# Reshaping a nanobody against a phosphopantetheine-binding protein

The target is a phosphopantetheine-binding protein from Bacillales, or possibly one domain of it. Its site combines hydrophobic helical surface with acidic side chains and adjoining loops.

Target sequence: MNINVMDVLLEIIKKYYKQSSDIEINKNTKIKTLKFDSISFIRIIVEIEERLNIQFDDDFLLIEKYEILGDLEKYVLQKLNDSRT

Starting nanobody: QVQLQESGGGLVQPGGSLRLSCAASGSTSNYYLMGWYRQAPGKQREPVAISLASAPPLYAEPVKGRFTISRDNAQNKVYLQMNSLKPEDTAVYYCWLYDRESGRSSWGQGTQVTVSS

Predicted structure:
């Protein structure tokens, strides 16, 4: 099964993104510009875990672990690869 | 399946305190999150406090320093101590459990908290 992780992340993020903005959201987007606080970020991670059947390490539930959306994508790709064995 | 039962809501004056309790029953894995969300009239349900397994709890900014979440893992209960309550804390408070192994969320029925003079 081929999964486009960035497309999944964008779909989930758009559910919780409340700013009316013309900013394109892509892998280079700084997560801080989306204005999620740490507790709201848990909702996004929960949905990623549910959709992709992966489990984040506890320390990586914290928004501070990621600077840009591409960092989150790389981590999710790593967890997907780890679950394939 | 997990079932959640909240208690401890009620009417309280501004500056007062309430302690919410939530008991989980049924089967859970060893890896789950528990927490509290709230929904004020006409607003979307929002997270209030989440207990993490290996890290300090997370709190929404408006409740930091006033609310404290705690967990009794032996009894599968979570508590929310709410101090210095304000009218804007008025909402239905929902207990939430997320089983990280199954990827499933469970919600309680909610308990009303009303802060009014």
């Amino acid at each position: 099964m081929n999964i486009n992780v960035m497309d999944v992340l964008l779909e989930i993020i758009k559910k919780y993104y409340k700013q009316s903005s013309d900013i394109e959201i892509n892998k280079n987007t700084k997560i801080k510009t989306l204005k999620f606080d740490s507790i709201s970020f848990i909702r996004i991670i929960v949905e990623i875990e549910e959709r992709l059947n992966i489990q984040f390490d506890d320390d990586f539930l914290l928004i501070e672990k990621y600077e840009i959306l591409g960092d989150l994508e790389k981590y999710v790709l790593q967890k997907l690869n780890d679950s394939r064995t | 399946q997990v079932q959640l039962q909240e208690s401890g809501g009620g009417l309280v004056q501004p500056g007062g305190s309430l302690r919410l309790s939530c008991a989980a029953s049924g089967s859970t894995s060893n890896y789950y999150l528990m927490g509290w969300y709230r929904q004020a009239p006409g607003k979307q349900r929002e997270p209030v406090a989440i207990s993490l397994a290996s890290a300090p709890p997370l709190y929404a900014e408006p409740v930091k320093g006033r609310f404290t979440i705690s967990r009794d893992n032996a009894q599968n209960k979570v508590y929310l101590q709410m101090n210095s309550l304000k009218p804007e804390d008025t909402a239905v408070y929902y207990c939430w459990l997320y089983d990280r192994e199954s990827g499933r969320s469970s919600w309680g029925q909610g308990t009303q908290v009303t802060v009014s003079s």

All structures and outcomes here come from computation, not measurement. Numbering is sequential along each chain, not by an antibody scheme. Target residues are always labelled as such, and all others belong to the binder.

Initially, framework Pro47 and CDR2 residues Ile50 and Leu58 surround target Ile39. In CDR3, Trp96 and Tyr98 cover target Val46, while Arg100 forms salt bridges with target Glu49 and Asp58. Each variant is made from, and compared with, the best design so far, called the incumbent.

## 1. p.Trp96Val/p.Tyr98Arg/p.Gly103His/p.Ser105Lys

Trp96 and Tyr98 rest on target Val46, and Tyr98 also hydrogen-bonds to target Glu49. Gly103 and Ser105 graze target Glu50.

Introduced into this binder, these changes are a large setback for predicted binding. No reliable pose emerges, although losing the aromatic cover over target Val46 is a plausible cause. The starting design stays.

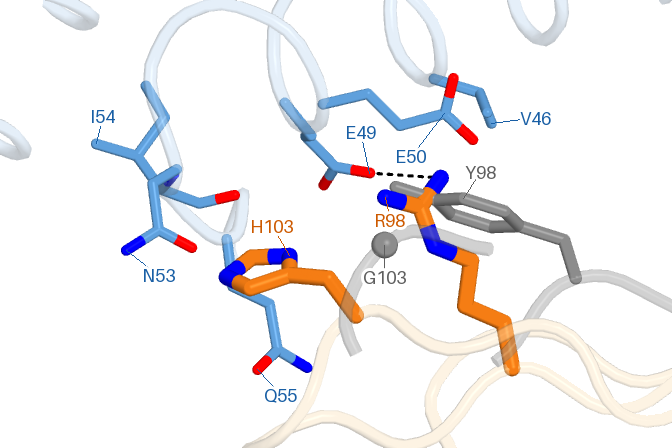
The changes p.Tyr98Arg/p.Gly103His are shown with old side chains gray, new ones orange, and target residues, including Val46, Glu49 and Glu50, blue. Throughout, dashed lines are the polar contacts of just the one model drawn; the text follows the consensus of the predictions, so the two can differ.

## 2. p.Leu58Val/p.Arg104Thr

Leu58 lies against target Ser38, Ile39 and Ile42, whereas Arg104 makes no lasting contact.

Upon these changes, the complex is predicted to form less readily, so neither is kept. Val58 no longer reaches target Ile42, but Leu52 now does. This exchange does not clearly explain the decline, and an indirect effect of replacing Arg104 remains possible.

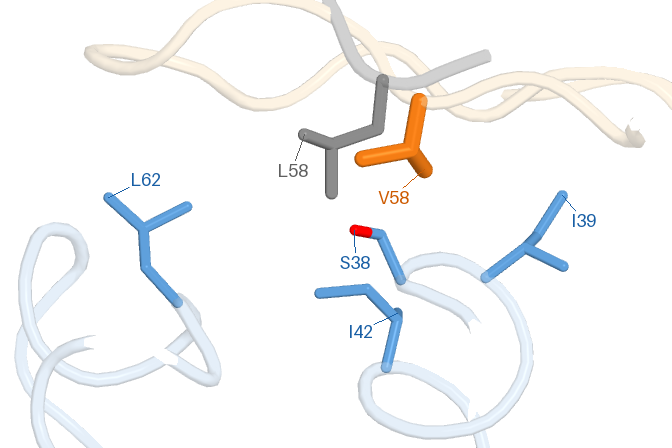
The change p.Leu58Val is shown beside target Ser38, Ile39 and Ile42.

## 3. p.Leu58Tyr/p.Tyr98Gln

Here changes in CDR2 and CDR3 are examined together. Leu58 meets target Ser38, Ile39 and Ile42, and Tyr98 spans target Val46, Glu49 and Glu50.

Predicted binding is greatly diminished, and the incumbent stands. With no dependable model of the complex, one can only suggest that glutamine poorly replaces the broad ring of Tyr98.

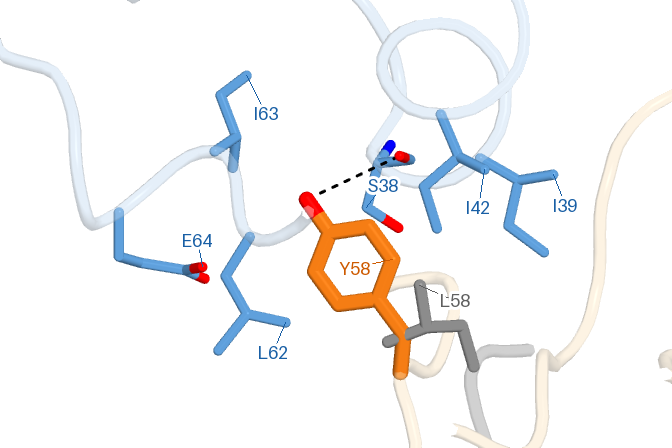
The change p.Leu58Tyr appears with target Ser38, Ile39, Ile42 and Leu62.

## 4. p.Arg100Lys/p.Glu101Ala

Besides its salt bridges, Arg100 hydrogen-bonds to target Gln55 and the target Phe56 backbone, and touches target Leu61. Glu101 brushes target Gln55.

Should these changes be made, recognition of the target is expected to continue about unaltered, so the incumbent remains. Lys100 keeps only the links to target Glu49 and Phe56. These may be the ones that matter most, or removing Glu101's charge near an acidic surface may offset the losses.

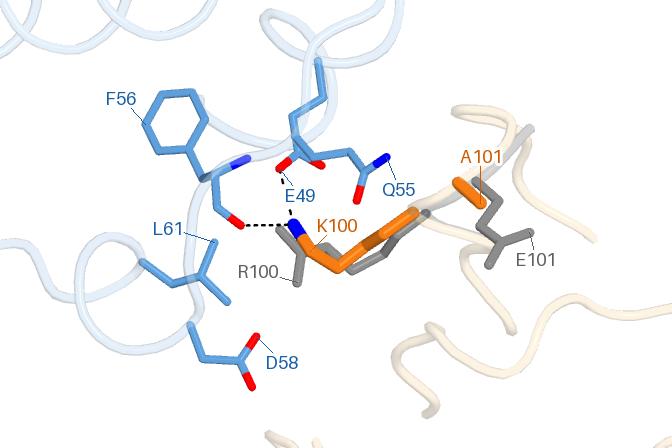
The changes p.Arg100Lys/p.Glu101Ala are drawn with target Glu49, Gln55, Phe56 and Asp58.

## 5. p.Leu33Phe/p.Gly103Arg

Leu33, in CDR1, only just reaches target Ile42, and Gly103 skims target Glu50.

Introduced into this binder, the pair is an improvement for predicted binding and gives a new incumbent. Phe33 settles onto target Ile42 and Val46. Arg103 lies along target Glu49, Asn53 and Ile54, hydrogen-bonding to the asparagine, and Arg100 now leans on target Gln55. Both larger side chains seem to fill unused space, though their shares cannot be separated.

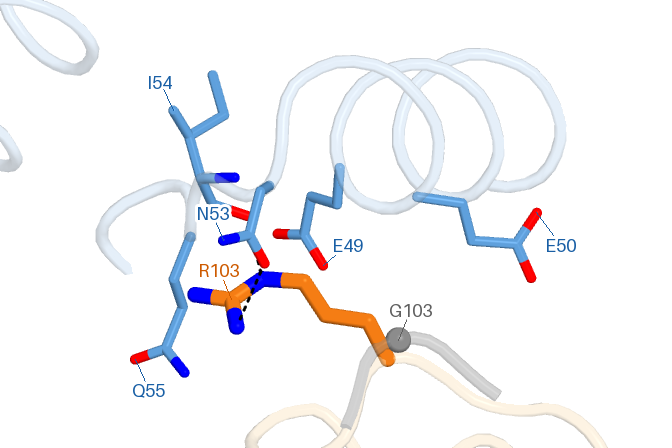
The change p.Gly103Arg is shown near target Glu49, Asn53 and Ile54.

## 6. p.Tyr31Val/p.Ser54Pro/p.Leu58Pro/p.Tyr98Pro

Tyr31 in CDR1 and Ser54 in CDR2 hydrogen-bond to target Asp58. Leu58 sits by target Ile39, and Tyr98 by target Val46 and Glu49.

Upon these changes, the complex is predicted to form far less readily, and they are dropped. No pose is trustworthy. The hydrogen-bonding hydroxyls are gone, and the prolines may distort the backbone.

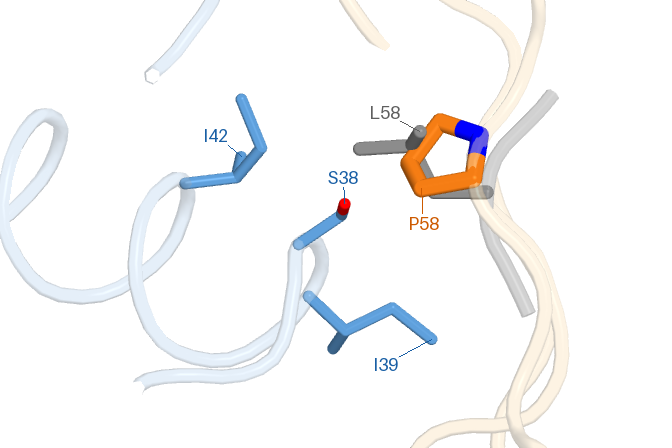
The change p.Leu58Pro appears beside target Ser38, Ile39 and Ile42.

## 7. p.Tyr59Ser/p.Tyr98Lys

Here two tyrosines are examined. Tyr59 in CDR2 grazes target Ile39, while Tyr98 covers target Val46, Glu49 and Glu50.

Modelled binding is sharply diminished, and the incumbent holds. Lys98 still meets target Val46 and gains a salt bridge with target Glu50, but lacks the hydrogen bond to target Glu49. Phe33 also loses target Val46, and Arg100 its bridge to target Asp58. A new charge pair apparently cannot replace a ring that may help seat its neighbours, though Ser59 could contribute.

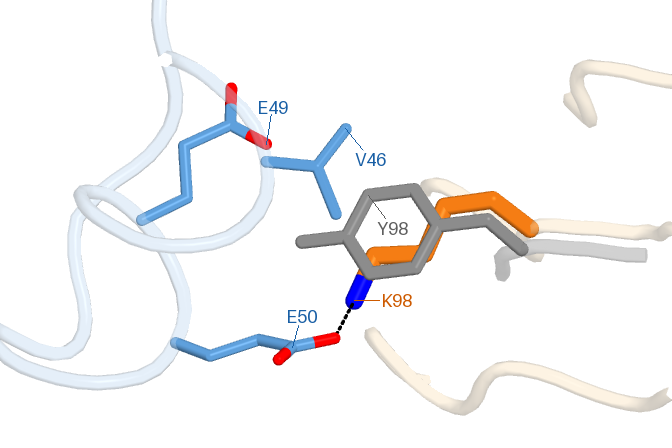
The change p.Tyr98Lys is drawn with target Val46, Glu49 and Glu50.

## 8. p.Ser54Lys/p.Tyr98Ile/p.Arg100Phe/p.Arg103Phe

Ser54 bonds to target Asp58, Tyr98 to target Glu49, and Arg100 to both. Arg103 hydrogen-bonds to target Asn53.

Should these changes be made, recognition is expected to deteriorate severely, so they are discarded. The binder cannot be placed with confidence. Hydrophobic side chains probably leave the target's acidic groups without partners.

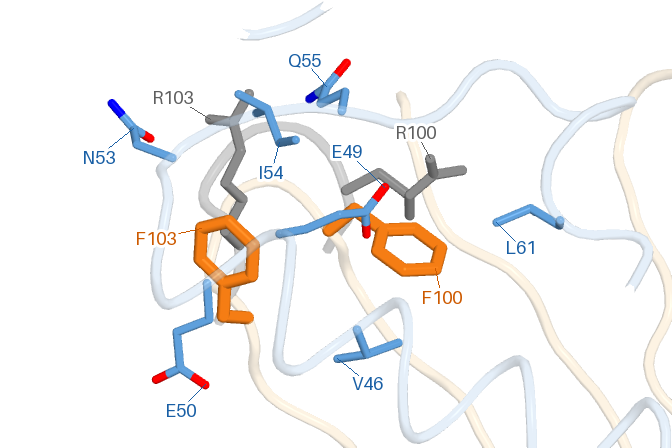
The changes p.Arg100Phe/p.Arg103Phe are shown with target Glu49, Glu50, Asn53 and Gln55.

## 9. p.Tyr31Asn/p.Tyr98Gly

Tyr31 rests on target Gln55 and bonds to target Asp58. Tyr98 lies across target Val46, Glu49 and Glu50.

Introduced together, these changes are a major setback for computed binding and are not retained. No convincing pose results. Glycine at 98 would presumably leave a gap and loosen CDR3.

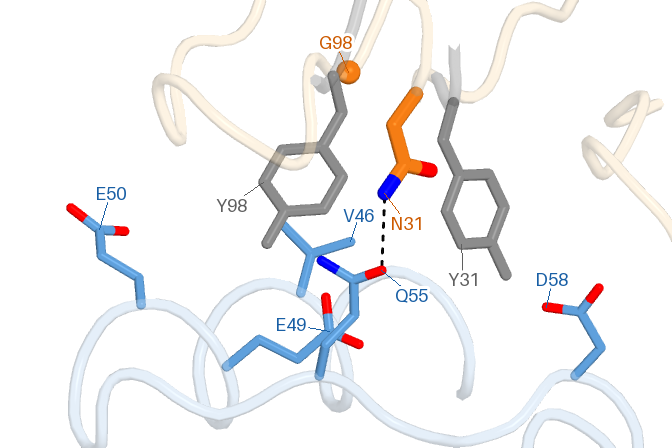
The changes p.Tyr31Asn/p.Tyr98Gly appear with target Val46, Glu49, Gln55 and Asp58.

## 10. p.Tyr31Asp/p.Ala55Ile/p.Leu58Ala/p.Ser105Gln

Tyr31 contacts target Gln55 and Asp58, and Leu58 contacts target Ser38, Ile39 and Ile42. Ala55 in CDR2 has no steady partner, and Ser105 hardly reaches target Glu50.

Upon these changes, the complex is predicted to form more readily, and all four carry forward. Ile55 nestles against target Leu61 and Leu62, Gln105 hydrogen-bonds to target Glu50, and Asp31 to target Gln55. Ala58 falls short of target Ile42, and Arg100 loses its backbone hydrogen bond to target Gln55. The added hydrophobic and polar contacts plausibly outweigh the losses.

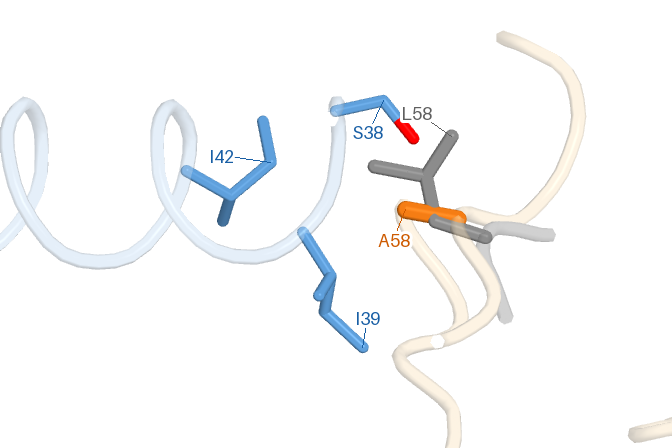
The change p.Leu58Ala is shown against target Ser38, Ile39 and Ile42.

## 11. p.Tyr59His/p.Tyr98Val/p.Arg100Tyr/p.Arg103Pro

Here the changes fall mainly in CDR3. Tyr98 and Arg100 engage target Glu49, and Arg103 bonds to target Asn53 and the target Ile54 backbone. Tyr59 skims target Ser38 and Ile39.

Predicted binding is greatly diminished, leaving the incumbent in place. No reliable pose is found, perhaps because much of CDR3's polar network is removed at once.

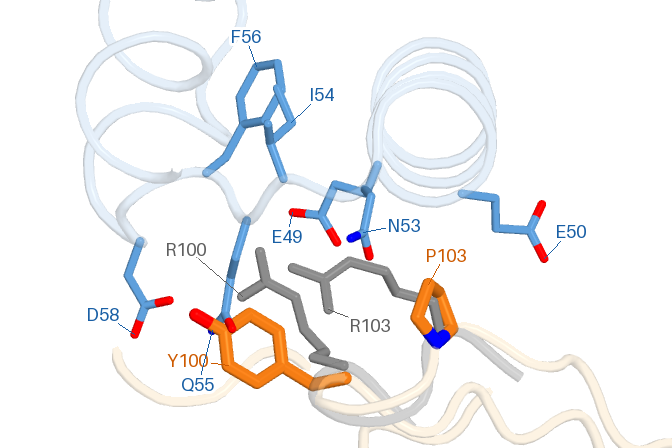
The changes p.Arg100Tyr/p.Arg103Pro are laid onto the earlier design's pose, near target Glu49, Asn53, Ile54 and Asp58.

## 12. p.Leu52Pro/p.Ser54Ala/p.Glu101Arg/p.Ser102Arg

In CDR2, Leu52 touches target Ile42 and Ser54 hydrogen-bonds to target Asp58. Glu101 and Ser102 have no stable contacts.

Should these changes be made, recognition is expected to improve, and this variant becomes the incumbent. Pro52 keeps target Ile42, Ala54 rests on target Asp58 without the hydrogen bond, and Arg100 adds close contact with target Glu49. Arg101 merely brushes target Gln55, and Arg102 stays free. The contacts explain little, but a stiffer CDR2 or attraction to the acidic site might help.

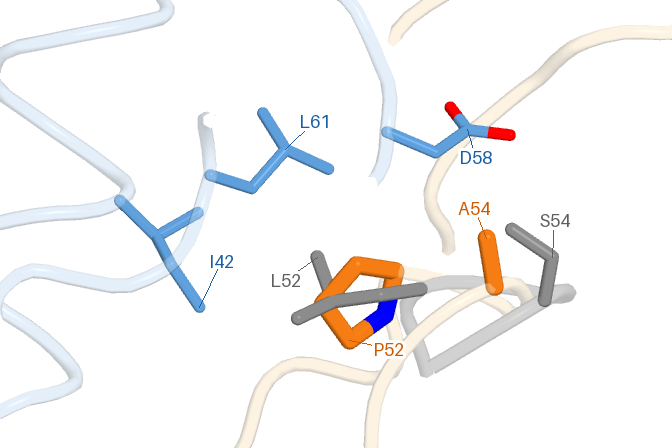
The changes p.Leu52Pro/p.Ser54Ala are drawn with target Ile42, Asp58 and Leu61.

## 13. p.Phe33Met/p.Arg100Ile

Phe33 now covers target Ile42, Val46 and Leu61. Arg100 bridges target Glu49 and Asp58 and bonds to the target Phe56 backbone.

Introduced into this binder, the pair is a large setback for predicted binding and is set aside. The pose is uncertain. Isoleucine cannot form salt bridges, and flexible methionine may fit less snugly than a ring.

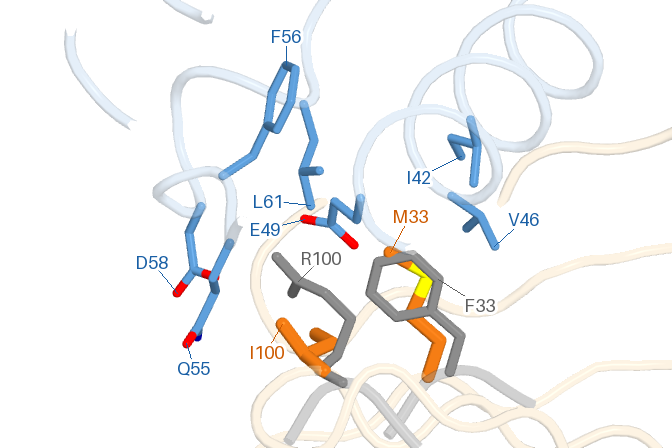
The changes p.Phe33Met/p.Arg100Ile appear with target Ile42, Val46, Glu49 and Asp58.

## 14. p.Phe33Thr/p.Ile55Val/p.Ala58Tyr/p.Arg103Lys

Phe33 and Ile55 together cover target Ile42, Val46, Leu61 and Leu62. Ala58 meets target Ser38 and Ile39, and Arg103 bonds to target Asn53 and Ile54.

Upon these changes, the modelled complex forms far less readily, and the incumbent stays. Thr33 loses steady contact, Val55 trades the target leucines for target Asp58, and Lys103 makes no hydrogen bonds to the target. Tyr58 reaches target Ile42 while Pro52 leaves it. Lost hydrophobic cover and hydrogen bonds are both likely costs.

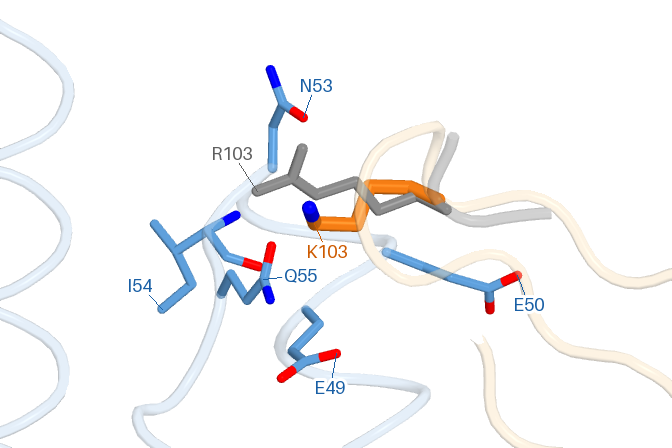
The change p.Arg103Lys is shown beside target Glu50, Asn53 and Ile54.

## 15. p.Asp31Glu/p.Phe33Leu/p.Ala58Leu/p.Tyr98His

Here two reversions to leucine accompany two conservative changes. Asp31 bonds to target Gln55, Ala58 meets target Ser38 and Ile39, and Phe33 and Tyr98 share target Val46.

Computed binding is strongly diminished, so none is adopted. Glu31 keeps its hydrogen bond, His98 still bonds to target Glu49, and Leu58 replaces Pro52 on target Ile42. Leu33, however, only skims target Ile42, Val46 and Leu61. This suggests that preserving hydrogen bonds is not enough when the fit loosens.

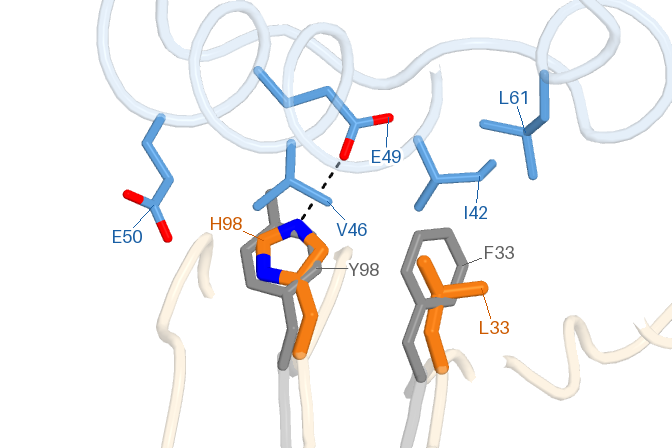
The changes p.Phe33Leu/p.Tyr98His are drawn with target Ile42, Val46, Glu49 and Leu61.

## 16. p.Ile50Leu/p.Pro52Glu/p.Ile55Thr/p.Tyr59Leu

Ile50 and Pro52 share target Ile42, Ile55 covers target Leu61 and Leu62, and Tyr59 grazes target Ser38 and Ile39.

Should these changes be made, recognition is expected to deteriorate greatly, and the incumbent is retained. Leu50 and Leu59 preserve the old contacts, Glu52 lies against target Ile42 and Leu61, and Thr55 holds only target Leu62. Placing charged and polar groups on hydrophobic surface probably strips them of water without compensation.

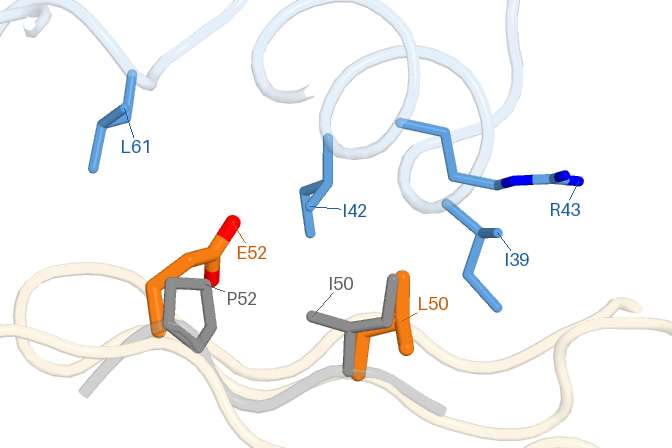
The changes p.Ile50Leu/p.Pro52Glu appear with target Ile39, Ile42 and Leu61.

## 17. p.Ile50Thr/p.Ala54Pro/p.Tyr59Val/p.Arg101Met

Ile50 sits on target Ile39 and Ile42, and Ala54 on target Asp58. Tyr59 lightly touches target Ser38 and Ile39, as Arg101 does target Gln55.

Introduced into this binder, these changes are a severe setback for predicted binding and are dropped. Thr50 loses target Ile42, while the other new residues change their contacts little. Arg103 also loses target Glu50 and its bond to the target Ile54 backbone, so poorer CDR2 packing may be accompanied by a shift in CDR3.

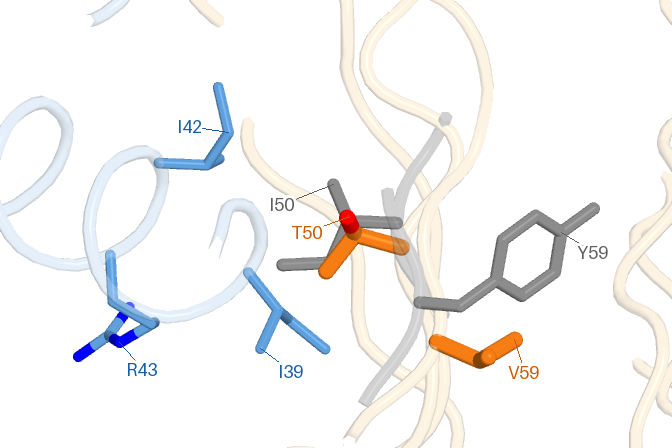
The changes p.Ile50Thr/p.Tyr59Val are shown near target Ile39, Ile42 and Arg43.

## The resulting design and what the target wants

Variant 12, which inherits the changes of variants 5 and 10, is the best overall. Its interface is modelled with confidence, and its predicted binding is far better than the start's.

Final sequence: QVQLQESGGGLVQPGGSLRLSCAASGSTSNDYFMGWYRQAPGKQREPVAISPAAIPPAYAEPVKGRFTISRDNAQNKVYLQMNSLKPEDTAVYYCWLYDRRRRRQSWGQGTQVTVSS

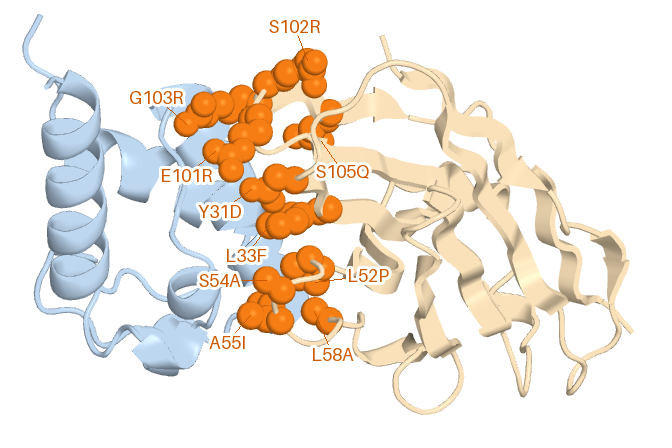
The whole final complex shows the target in pale blue and the binder in pale orange, with side chains that differ from the start as orange spheres.

Because changes always came in groups, preferences at single positions are inferences. The predictions favor hydrophobic cover for target Ile39, Ile42, Val46, Leu61 and Leu62, supplied by aromatic Phe33 and Trp96 and by nonpolar Pro47, Ile50, Pro52 and Ile55. Position 58 can be as small as alanine.

At the acidic edge, they favor Tyr98, which combines a broad ring with a hydrogen bond to target Glu49. Every variant replacing it fares far worse. They also favor a positive side chain at 100, arginine at 103 to bond with target Asn53 and Ile54, and hydrogen-bonding partners at 31 and 105 for target Gln55 and Glu50.

The predictions argue against giving up the rings of Phe33 and Tyr98, putting hydrophobic residues at 100 or 103, and placing polar or charged groups at 50, 52 or 55.